Mutations in a nanobody against apicomplexan GCN5

The target is the histone acetyltransferase GCN5 from Apicomplexa: MHHHHHHSSGRENLYFQGHKEVQLKDQILGVLDYLEKQQSAWPFLKPVSLSEAPDYYDIIKEPTDILTMRRKARHGDYKTKEDFGIELKRMFDNCRLYNAPTTIYFKYANELQTLIWPKYEAI

The starting nanobody, numbered sequentially like the target, is: DVQLVESGGGLVQAGGSLRLSCAASGFISESDRMYWGRQAPGKGREWVSGIILYNGITAYASSVKGRFTISRDNAKNTLYLQMNNLKPEDTALYYCVKREFSPRSLWRFGDAIKYWGQGTQVTVSS

Modelled complex:
């Protein structure tokens, strides 16, 4: 790509940085949109209810879910794709910690992580 | 089918200790959850402490954390609750509960099917 070269200025660097931040946000939201559409995603859509699982937040110290990650992405909380990837993986790890390997929820975590990880890596 | 029999309750002075036992007869799957609940006079049921059978992780209600310890003896198929530094507000009927995983239940990390023992009374005098 050959263009008129400008000597770099702080304004041009801020433009490219701002463009990268919008691109990252849109890519993260796209991954979450795809994940949310899967039939096996329903256990992960929103925070776990204490009325349904009174022990959950004593066992799971860093909870997260698709709704929470979407809100964080909209607010620009993920500065790198790796920040998002840590939390995305943690969502599945939490499920596998809380639920026995023989349960359907453990299976859903494995299935969804396998499905989504190539899309995350393509960010 | 599973039968749960609680024992070890009694009258104890504040600051004292008791150890509750829950003997389970029948099969307990690693996918099942076991926990202690309690019901004080005139109150609803309260979850007290639970254990994840497949990995041994324990959890406690904030009101008992640091004073109560849940444990399991797999060889005896028995769940325990060691209760230390007991307070009058711990007075309740204590239940052992098994929460069964059901493939036809779509519960969201919460209780779906529960089996309750008859309970054992704990009375803490001031």
């Amino acid at each position: 790509m050959h263009h008129h070269h400008h000597h770099s200025s702080g304004r041009e660097n801020l433009y490219f940085q701002g463009h990268k931040e919008v691109q990252l946000k849109d890519q993260i939201l796209g991954v979450l949109d795809y994940l949310e559409k899967q039939q096996s995603a329903w256990p992960f859509l929103k925070p776990v209810s204490l009325s349904e699982a009174p022990d959950y937040y004593d066992i799971i110290k860093e909870p997260t879910d698709i709704l929470t990650m979407r809100r964080k992405a909209r607010h620009g909380d993920y500065k790198t794709k790796e920040d998002f990837g840590i939390e995305l993986k943690r969502m599945f790890d939490n499920c596998r910690l809380y639920n026995a390997p023989t349960t359907i929820y453990f299976k859903y975590a494995n299935e969804l992580q396998t499905l989504i990880w190539p899309k995350y890596e393509a960010i | 089918d599973v039968q749960l029999v609680e024992s070890g309750g009694g009258l104890v002075q504040a600051g004292g200790s008791l150890r509750l036992s829950c003997a389970a007869s029948g099969f307990i799957s690693e996918s099942d959850r076991m926990y202690w609940g309690r019901q004080a006079p005139g109150k609803g049921r309260e979850w007290v402490s639970g254990i994840i059978l497949y990995n041994g992780i324990t959890a406690y209600a904030s009101s008992v954390k640091g004073r109560f310890t849940i444990s399991r003896d797999n060889a005896k198929n028995t769940l325990y609750l060691q209760m230390n530094n007991l307070k009058p507000e711990d007075t309740a009927l204590y239940y052992c509960v098994k929460r069964e995983f059901s493939p036809r239940s779509l519960w969201r990390f919460g209780d779906a099917i529960k089996y309750w023992g008859q309970g054992t009374q704990v009375t803490v005098s001031s």

All structures and binding outcomes here come from computation, and none has been measured.

The first trial makes Leu106Ala and Phe109Asn in the binder's CDR3. Leu106 rests on target Trp42, and Phe109 lies against target Val48, Tyr98, Asn99 and Tyr105. Predicted binding after these mutations is weaker, so the starting design remains the incumbent. The Ala106 backbone hydrogen-bonds to target Tyr105 and Asn109 meets only target Glu52, while binder Tyr60 and Lys65 lose their hold on target Asp58. That wider rearrangement may explain the cost, but neither mutation can be blamed alone.

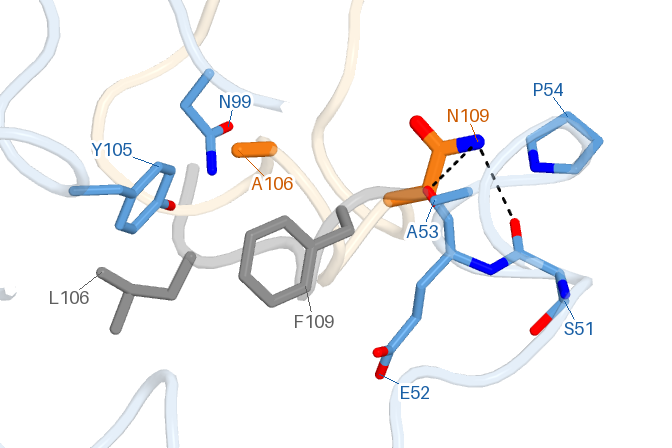
Phe109Asn and Leu106Ala near target Glu52, Asn99 and Tyr105, with old side chains gray, new ones orange and target residues blue. Throughout, dashed lines are the polar contacts of just the one model drawn; the description keeps to bonds found in a majority of the models.

Tyr54Phe and Ile57Leu follow in CDR2. Tyr54 hydrogen-bonds to the target backbone at Arg96, Leu97 and Asn99 and lies along the Asn99 to Pro101 loop; Ile57 touches target Ile59 and Leu97. With both in place, the binder is predicted to outperform the incumbent, and both are kept. Phe54 gives up the hydrogen bonds but retains the loop and adds target Tyr98, while Leu57 keeps target Leu97. Nonpolar fit may matter more here than the hydroxyl, although the mutations' shares cannot be separated.

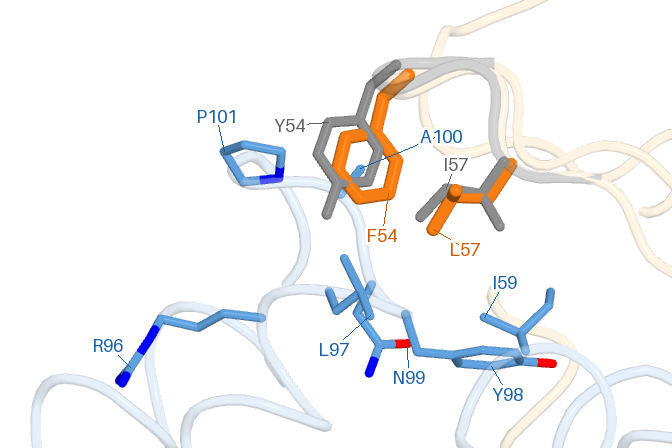
Tyr54Phe and Ile57Leu beside target Ile59 and Arg96 through Pro101.

Arg104Glu reverses the charge of a CDR3 residue with no lasting target contact. In the model, the variant looks neither better nor worse than the incumbent, which stays. Glu104 is equally unengaged, which probably explains the tolerance.

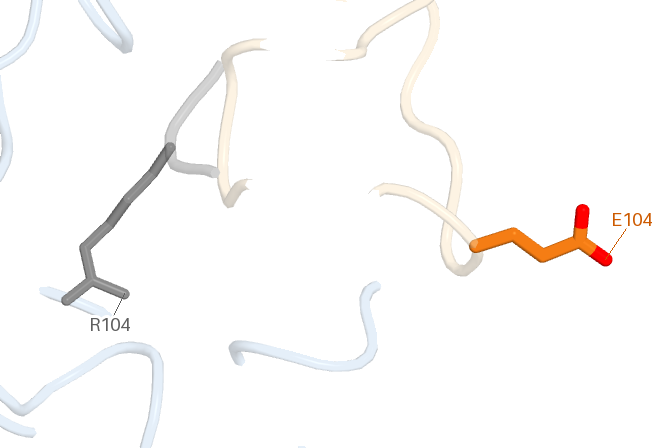
Arg104Glu, with no target residue near enough to draw.

The next trial pairs Leu57Ile, at the contact with target Leu97, with Arg104Asp at that unengaged position. Versus the incumbent, the pair is predicted to bind far worse and is dropped. No reliable bound arrangement emerges, so contacts cannot explain the loss. Since the starting design accommodates Ile57 and position 104 accepts glutamate, neither isoleucine nor negative charge is an obvious culprit.

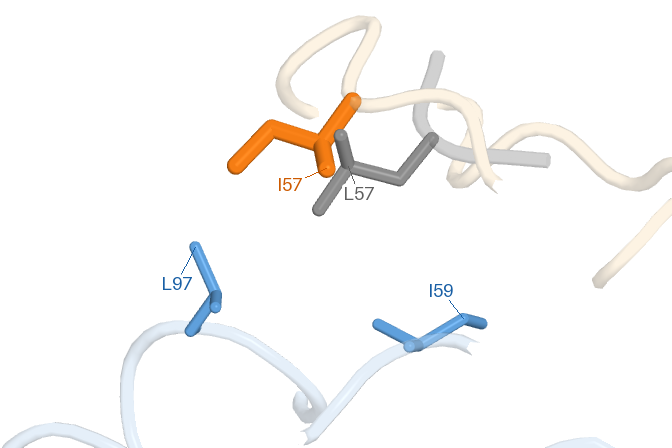
Leu57Ile beside target Ile59 and Leu97.

Leu106Glu puts a carboxylate where the binder touches target Trp42. With this mutation, the complex is expected to form about as readily, and the incumbent stands. Glu106 finds no stable partner, suggesting that the tryptophan contact contributes little.

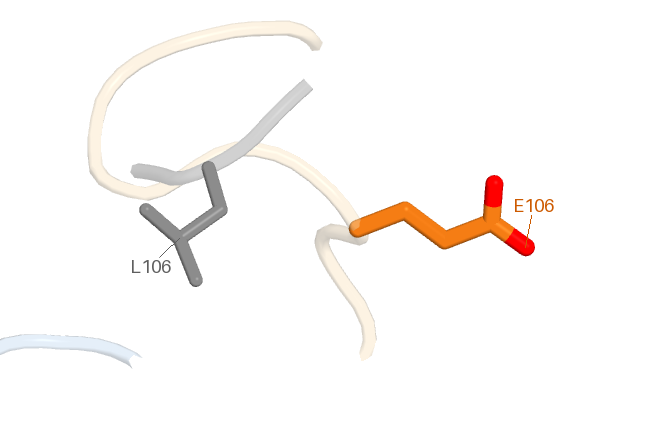
Leu106Glu, with no target residue within drawing distance.

Leu57Val shortens the side chain on target Leu97, and Ser102Asn alters a CDR3 residue without a regular partner. Here, predicted binding gets much worse, and neither is kept. Val57 only grazes target Ile59 and Leu97, and Asn102 remains unengaged. Binder Ala59 loses target Asp55, while binder Tyr60 and Lys65 lose target Asp58. Valine may be too short to seat this edge of the interface, though a contribution from Asn102 cannot be excluded.

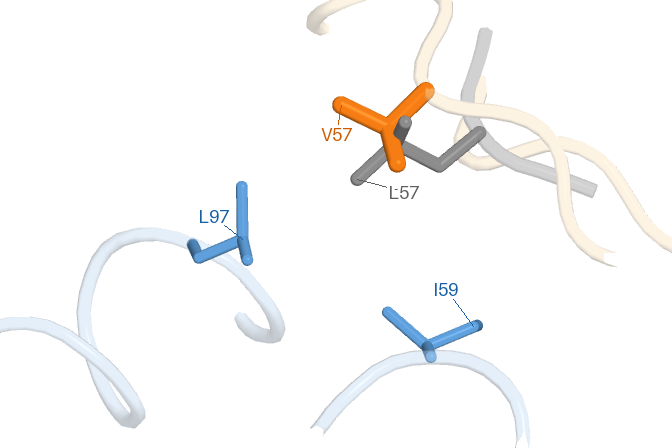
Leu57Val beside target Ile59 and Leu97.

Arg33Leu replaces a CDR1 arginine that forms a salt bridge with target Asp55, lies against target Tyr98 and hydrogen-bonds to that tyrosine's backbone. Computed binding after this mutation is far weaker, so Arg33 stays. The variant cannot be placed on the target with confidence. Leucine offers neither charge nor side-chain hydrogen bonds, which suggests that arginine's polar tip anchors the complex.

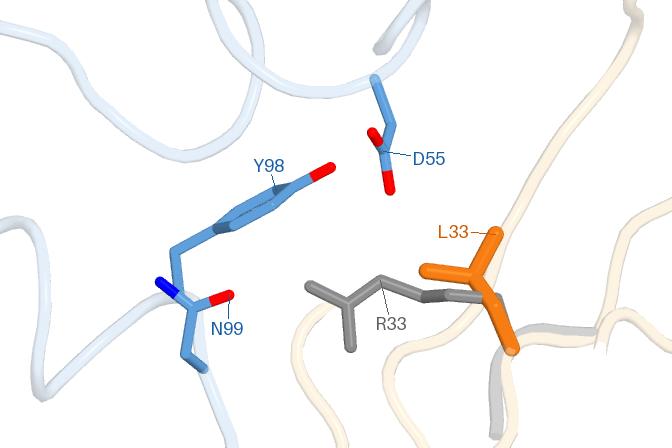
Arg33Leu, overlaid on the earlier pose, near target Asp55, Tyr98 and Asn99.

Ser31Asp and Phe54Leu come together. Ser31 in CDR1 brushes target Ala100, Thr102 and Thr103, while Phe54 covers target Tyr98 through Pro101. The modelled variant looks like a much worse binder than the incumbent and is discarded. It has no dependable pose. Losing the flat ring, bringing a charge near the target loop, or both could be responsible.

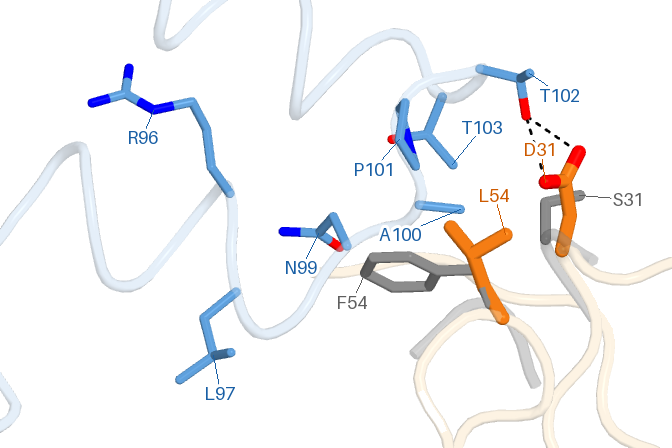
Phe54Leu and Ser31Asp near target Arg96, Leu97 and Asn99 through Thr103.

Ser31Ala revisits that lightly touching serine, together with Pro103Asn at a CDR3 proline with no persistent contact. Versus the incumbent, this pair is predicted to bind better, and both are carried forward. Ala31 brushes the same residues, whereas Asn103 now lies against target Ile104 and hydrogen-bonds through its backbone to target Tyr105. Replacing proline frees a backbone NH and relaxes the loop's geometry, a plausible source of the gain, though Ala31 may share in it.

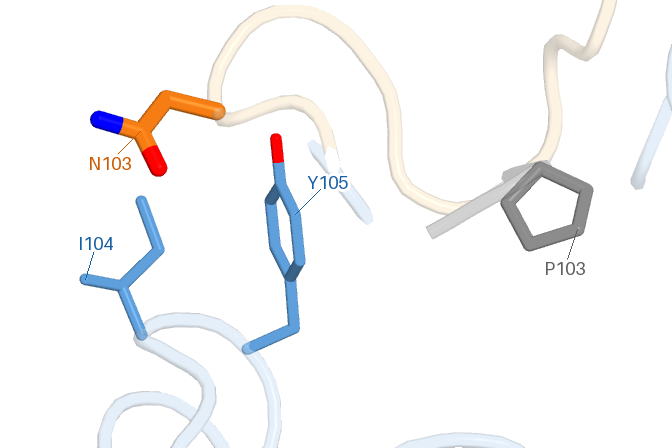
Pro103Asn beside target Ile104 and Tyr105.

Phe54Glu and Asn55Phe change the ring covering target Tyr98 through Pro101 and its neighbor, which hydrogen-bonds to the backbone of target Leu97. If the binder undergoes both, its complex is expected to form far less readily, so the incumbent is retained. No convincing pose is found. A carboxylate probably suits the ring's site poorly, and phenylalanine cannot reproduce asparagine's hydrogen bond; either could matter.

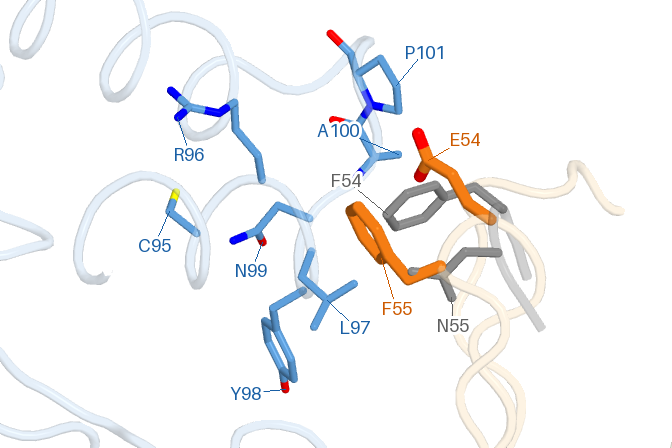
Phe54Glu and Asn55Phe, overlaid on the earlier pose, along target Cys95 through Pro101.

Asn103Glu alters the binder residue that meets target Ile104 and Tyr105. Predicted binding stays about where it was, and Asn103 remains. Glu103 keeps target Ile104 but loses the hydrogen bond, while binder Trp107 and Arg108 gain hydrogen bonds to target Tyr105 and Pro43, respectively. These exchanges may cancel.

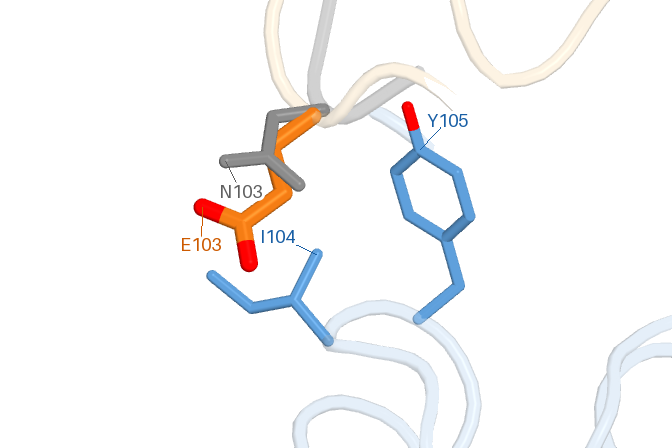
Asn103Glu beside target Ile104 and Tyr105.

Phe109Asn is now tried alone. In this incumbent, Phe109 touches target Pro54 and Asp55 and shares a backbone hydrogen bond with target Glu52. Modelled binding after the mutation is about the same, and it is not adopted. Asn109 simply rests against target Glu52. The ring, whose partners have shifted since the start, appears dispensable in this setting.

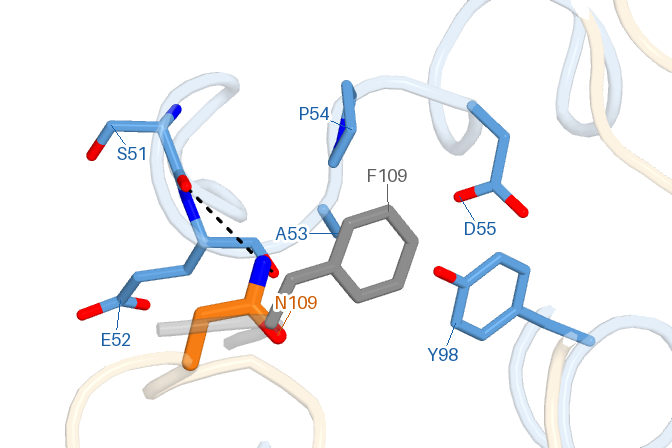
Phe109Asn near target Ser51 through Asp55 and Tyr98.

Asn55Met and Asn103Leu replace two amides with nonpolar groups. Asn55 bonds to the backbone of target Leu97, and Asn103 engages target Ile104 and Tyr105. With these in place, the binder is predicted to underperform the incumbent by a wide margin, and both are dropped. Its position on the target becomes uncertain. Because position 103 tolerates glutamate, suspicion falls on the lost Asn55 hydrogen bond, but that loss is not isolated.

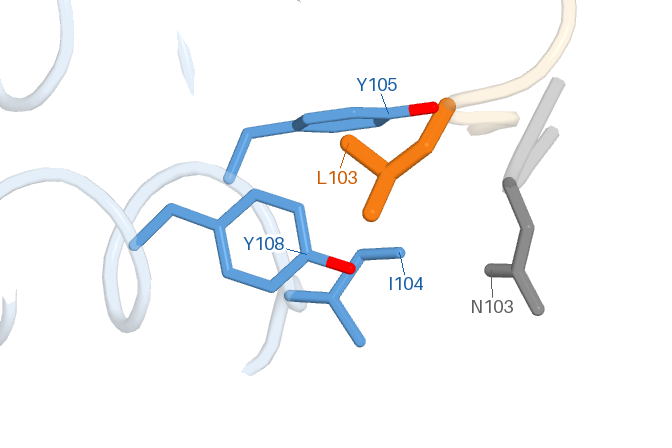
Asn103Leu, overlaid on the earlier pose, near target Ile104, Tyr105 and Tyr108.

Ile52Leu moves the branch point of a CDR2 side chain lying against target Ile59 and Tyr98. In the model, the variant looks like a better binder and becomes the incumbent. Leu52 keeps the same partners. In CDR3, the Trp107 backbone gains a hydrogen bond to target Tyr105, and Arg108 reaches target Val48 and bonds to the backbone of target Pro43. Leucine may seat the binder better against the two helical residues, although the local contacts alone do not explain the gain.

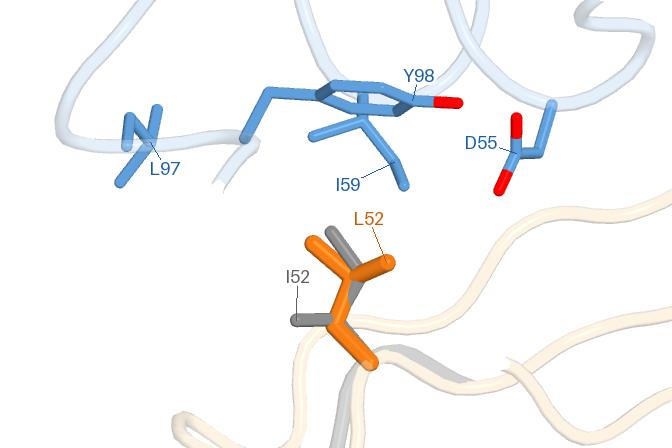
Ile52Leu among target Asp55, Ile59, Leu97 and Tyr98.

Glu30Asp shortens a CDR1 side chain that just skims target Ala100. Versus the incumbent, it is predicted to bind about equally well and is set aside. Asp30 retains the charge and the faint contact, so length probably matters little.

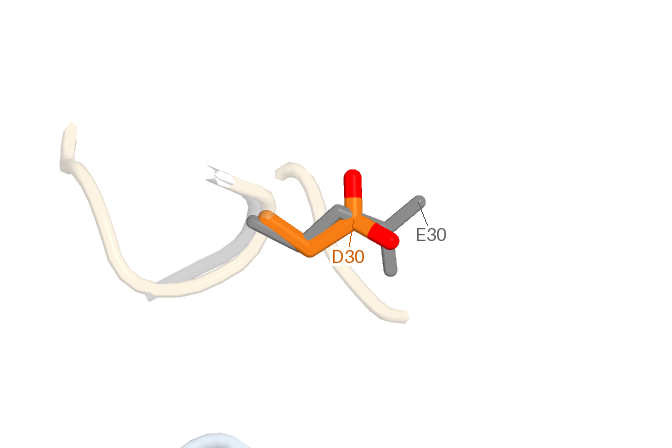
Glu30Asp, with no target residue close enough to show.

Ala59Arg and Leu106Phe enlarge two binder residues. Ala59 in CDR2 nestles against target Asp55, Asp58 and Ile59, while Leu106 now only grazes target Trp42. With both mutations, the complex is expected to form much less readily, and the incumbent holds. No trustworthy pose results. Despite the nearby acids, arginine may be too bulky for alanine's niche, though Phe106 could also contribute.

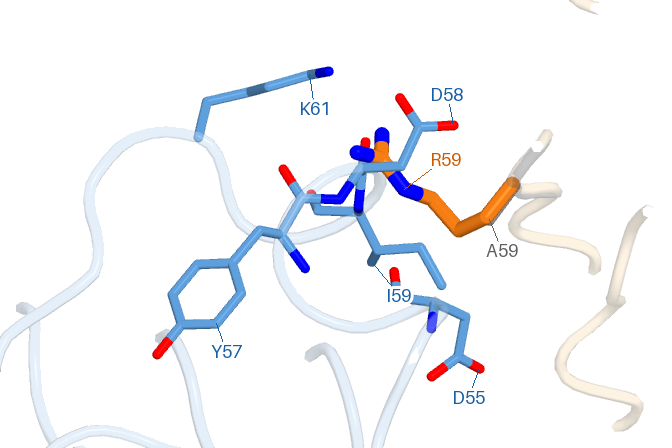
Ala59Arg, overlaid on the earlier pose, near target Asp55, Asp58, Ile59 and Lys61.

Gly110Ser adds a side chain to a CDR3 residue that no longer holds a steady target contact. Computed binding stays roughly where it was, and glycine is retained. Ser110 also remains unengaged, suggesting room for a small substitution.

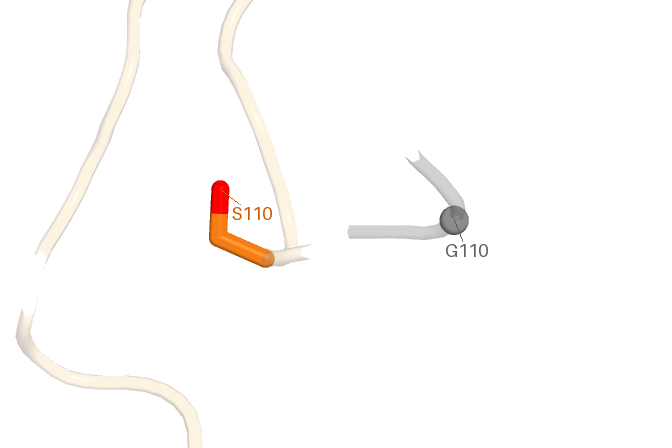
Gly110Ser, with no target residue in drawing range.

Arg99Lys and Leu106Glu both lie in CDR3, where Arg99 hydrogen-bonds to the backbone of target Glu52 and Leu106 skims target Trp42. Predicted binding after the pair is essentially unchanged, and neither is adopted. Lys99 preserves the bond, so either basic side chain can apparently serve, and Glu106 again has no lasting partner.

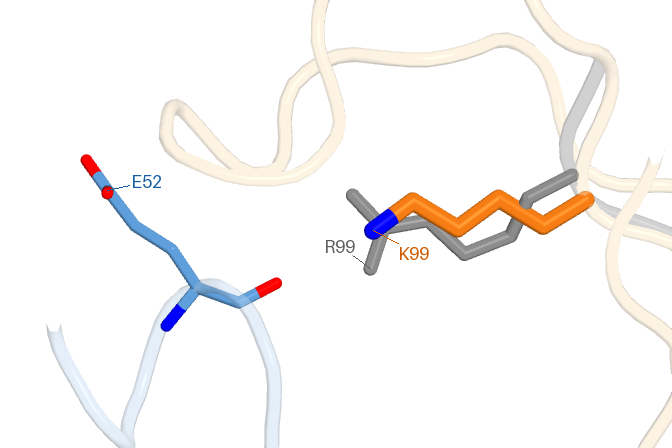
Arg99Lys beside target Glu52.

The best design carries Ser31Ala, Ile52Leu, Tyr54Phe, Ile57Leu and Pro103Asn. Its interface is modelled with confidence, and it is predicted to bind far better than the starting nanobody: DVQLVESGGGLVQAGGSLRLSCAASGFISEADRMYWGRQAPGKGREWVSGILLFNGLTAYASSVKGRFTISRDNAKNTLYLQMNNLKPEDTALYYCVKREFSNRSLWRFGDAIKYWGQGTQVTVSS

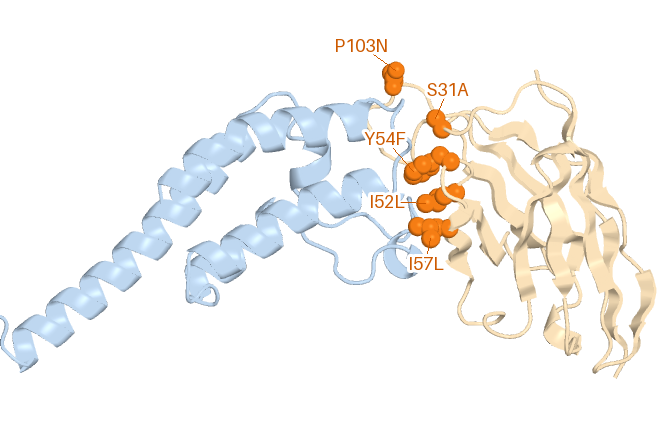
The final complex, with the target pale blue, the binder pale orange and the mutated side chains as orange spheres.

The predictions favor a binder that fits closely around target Ile59 and Leu97 through Pro101. In the binder, that means leucines at 52 and 57, phenylalanine at 54, and Arg33 and Asn55 to hydrogen-bond to the target backbone. Small Ala59 and framework Trp47, Tyr60 and Lys65 meet the neighboring patch of target Pro54, Asp55 and Asp58. Binder Phe101, Asn103, Trp107 and Arg108 engage target Thr103 through Tyr105, and the favored combination has alanine at binder position 31 and asparagine or glutamate at 103.

The predictions disfavor stripping the polar tip from binder Arg33, which, like the benefit of Leu52, is shown by a single mutation. Paired mutations warn, less certainly, against losing the ring at binder position 54, making 55 nonpolar, placing a beta-branched residue at 57 or crowding 59. Binder positions 30, 99, 104, 106, 109 and 110 each accept at least one substitution without predicted gain or loss, but that tolerance need not extend to other residues or combinations.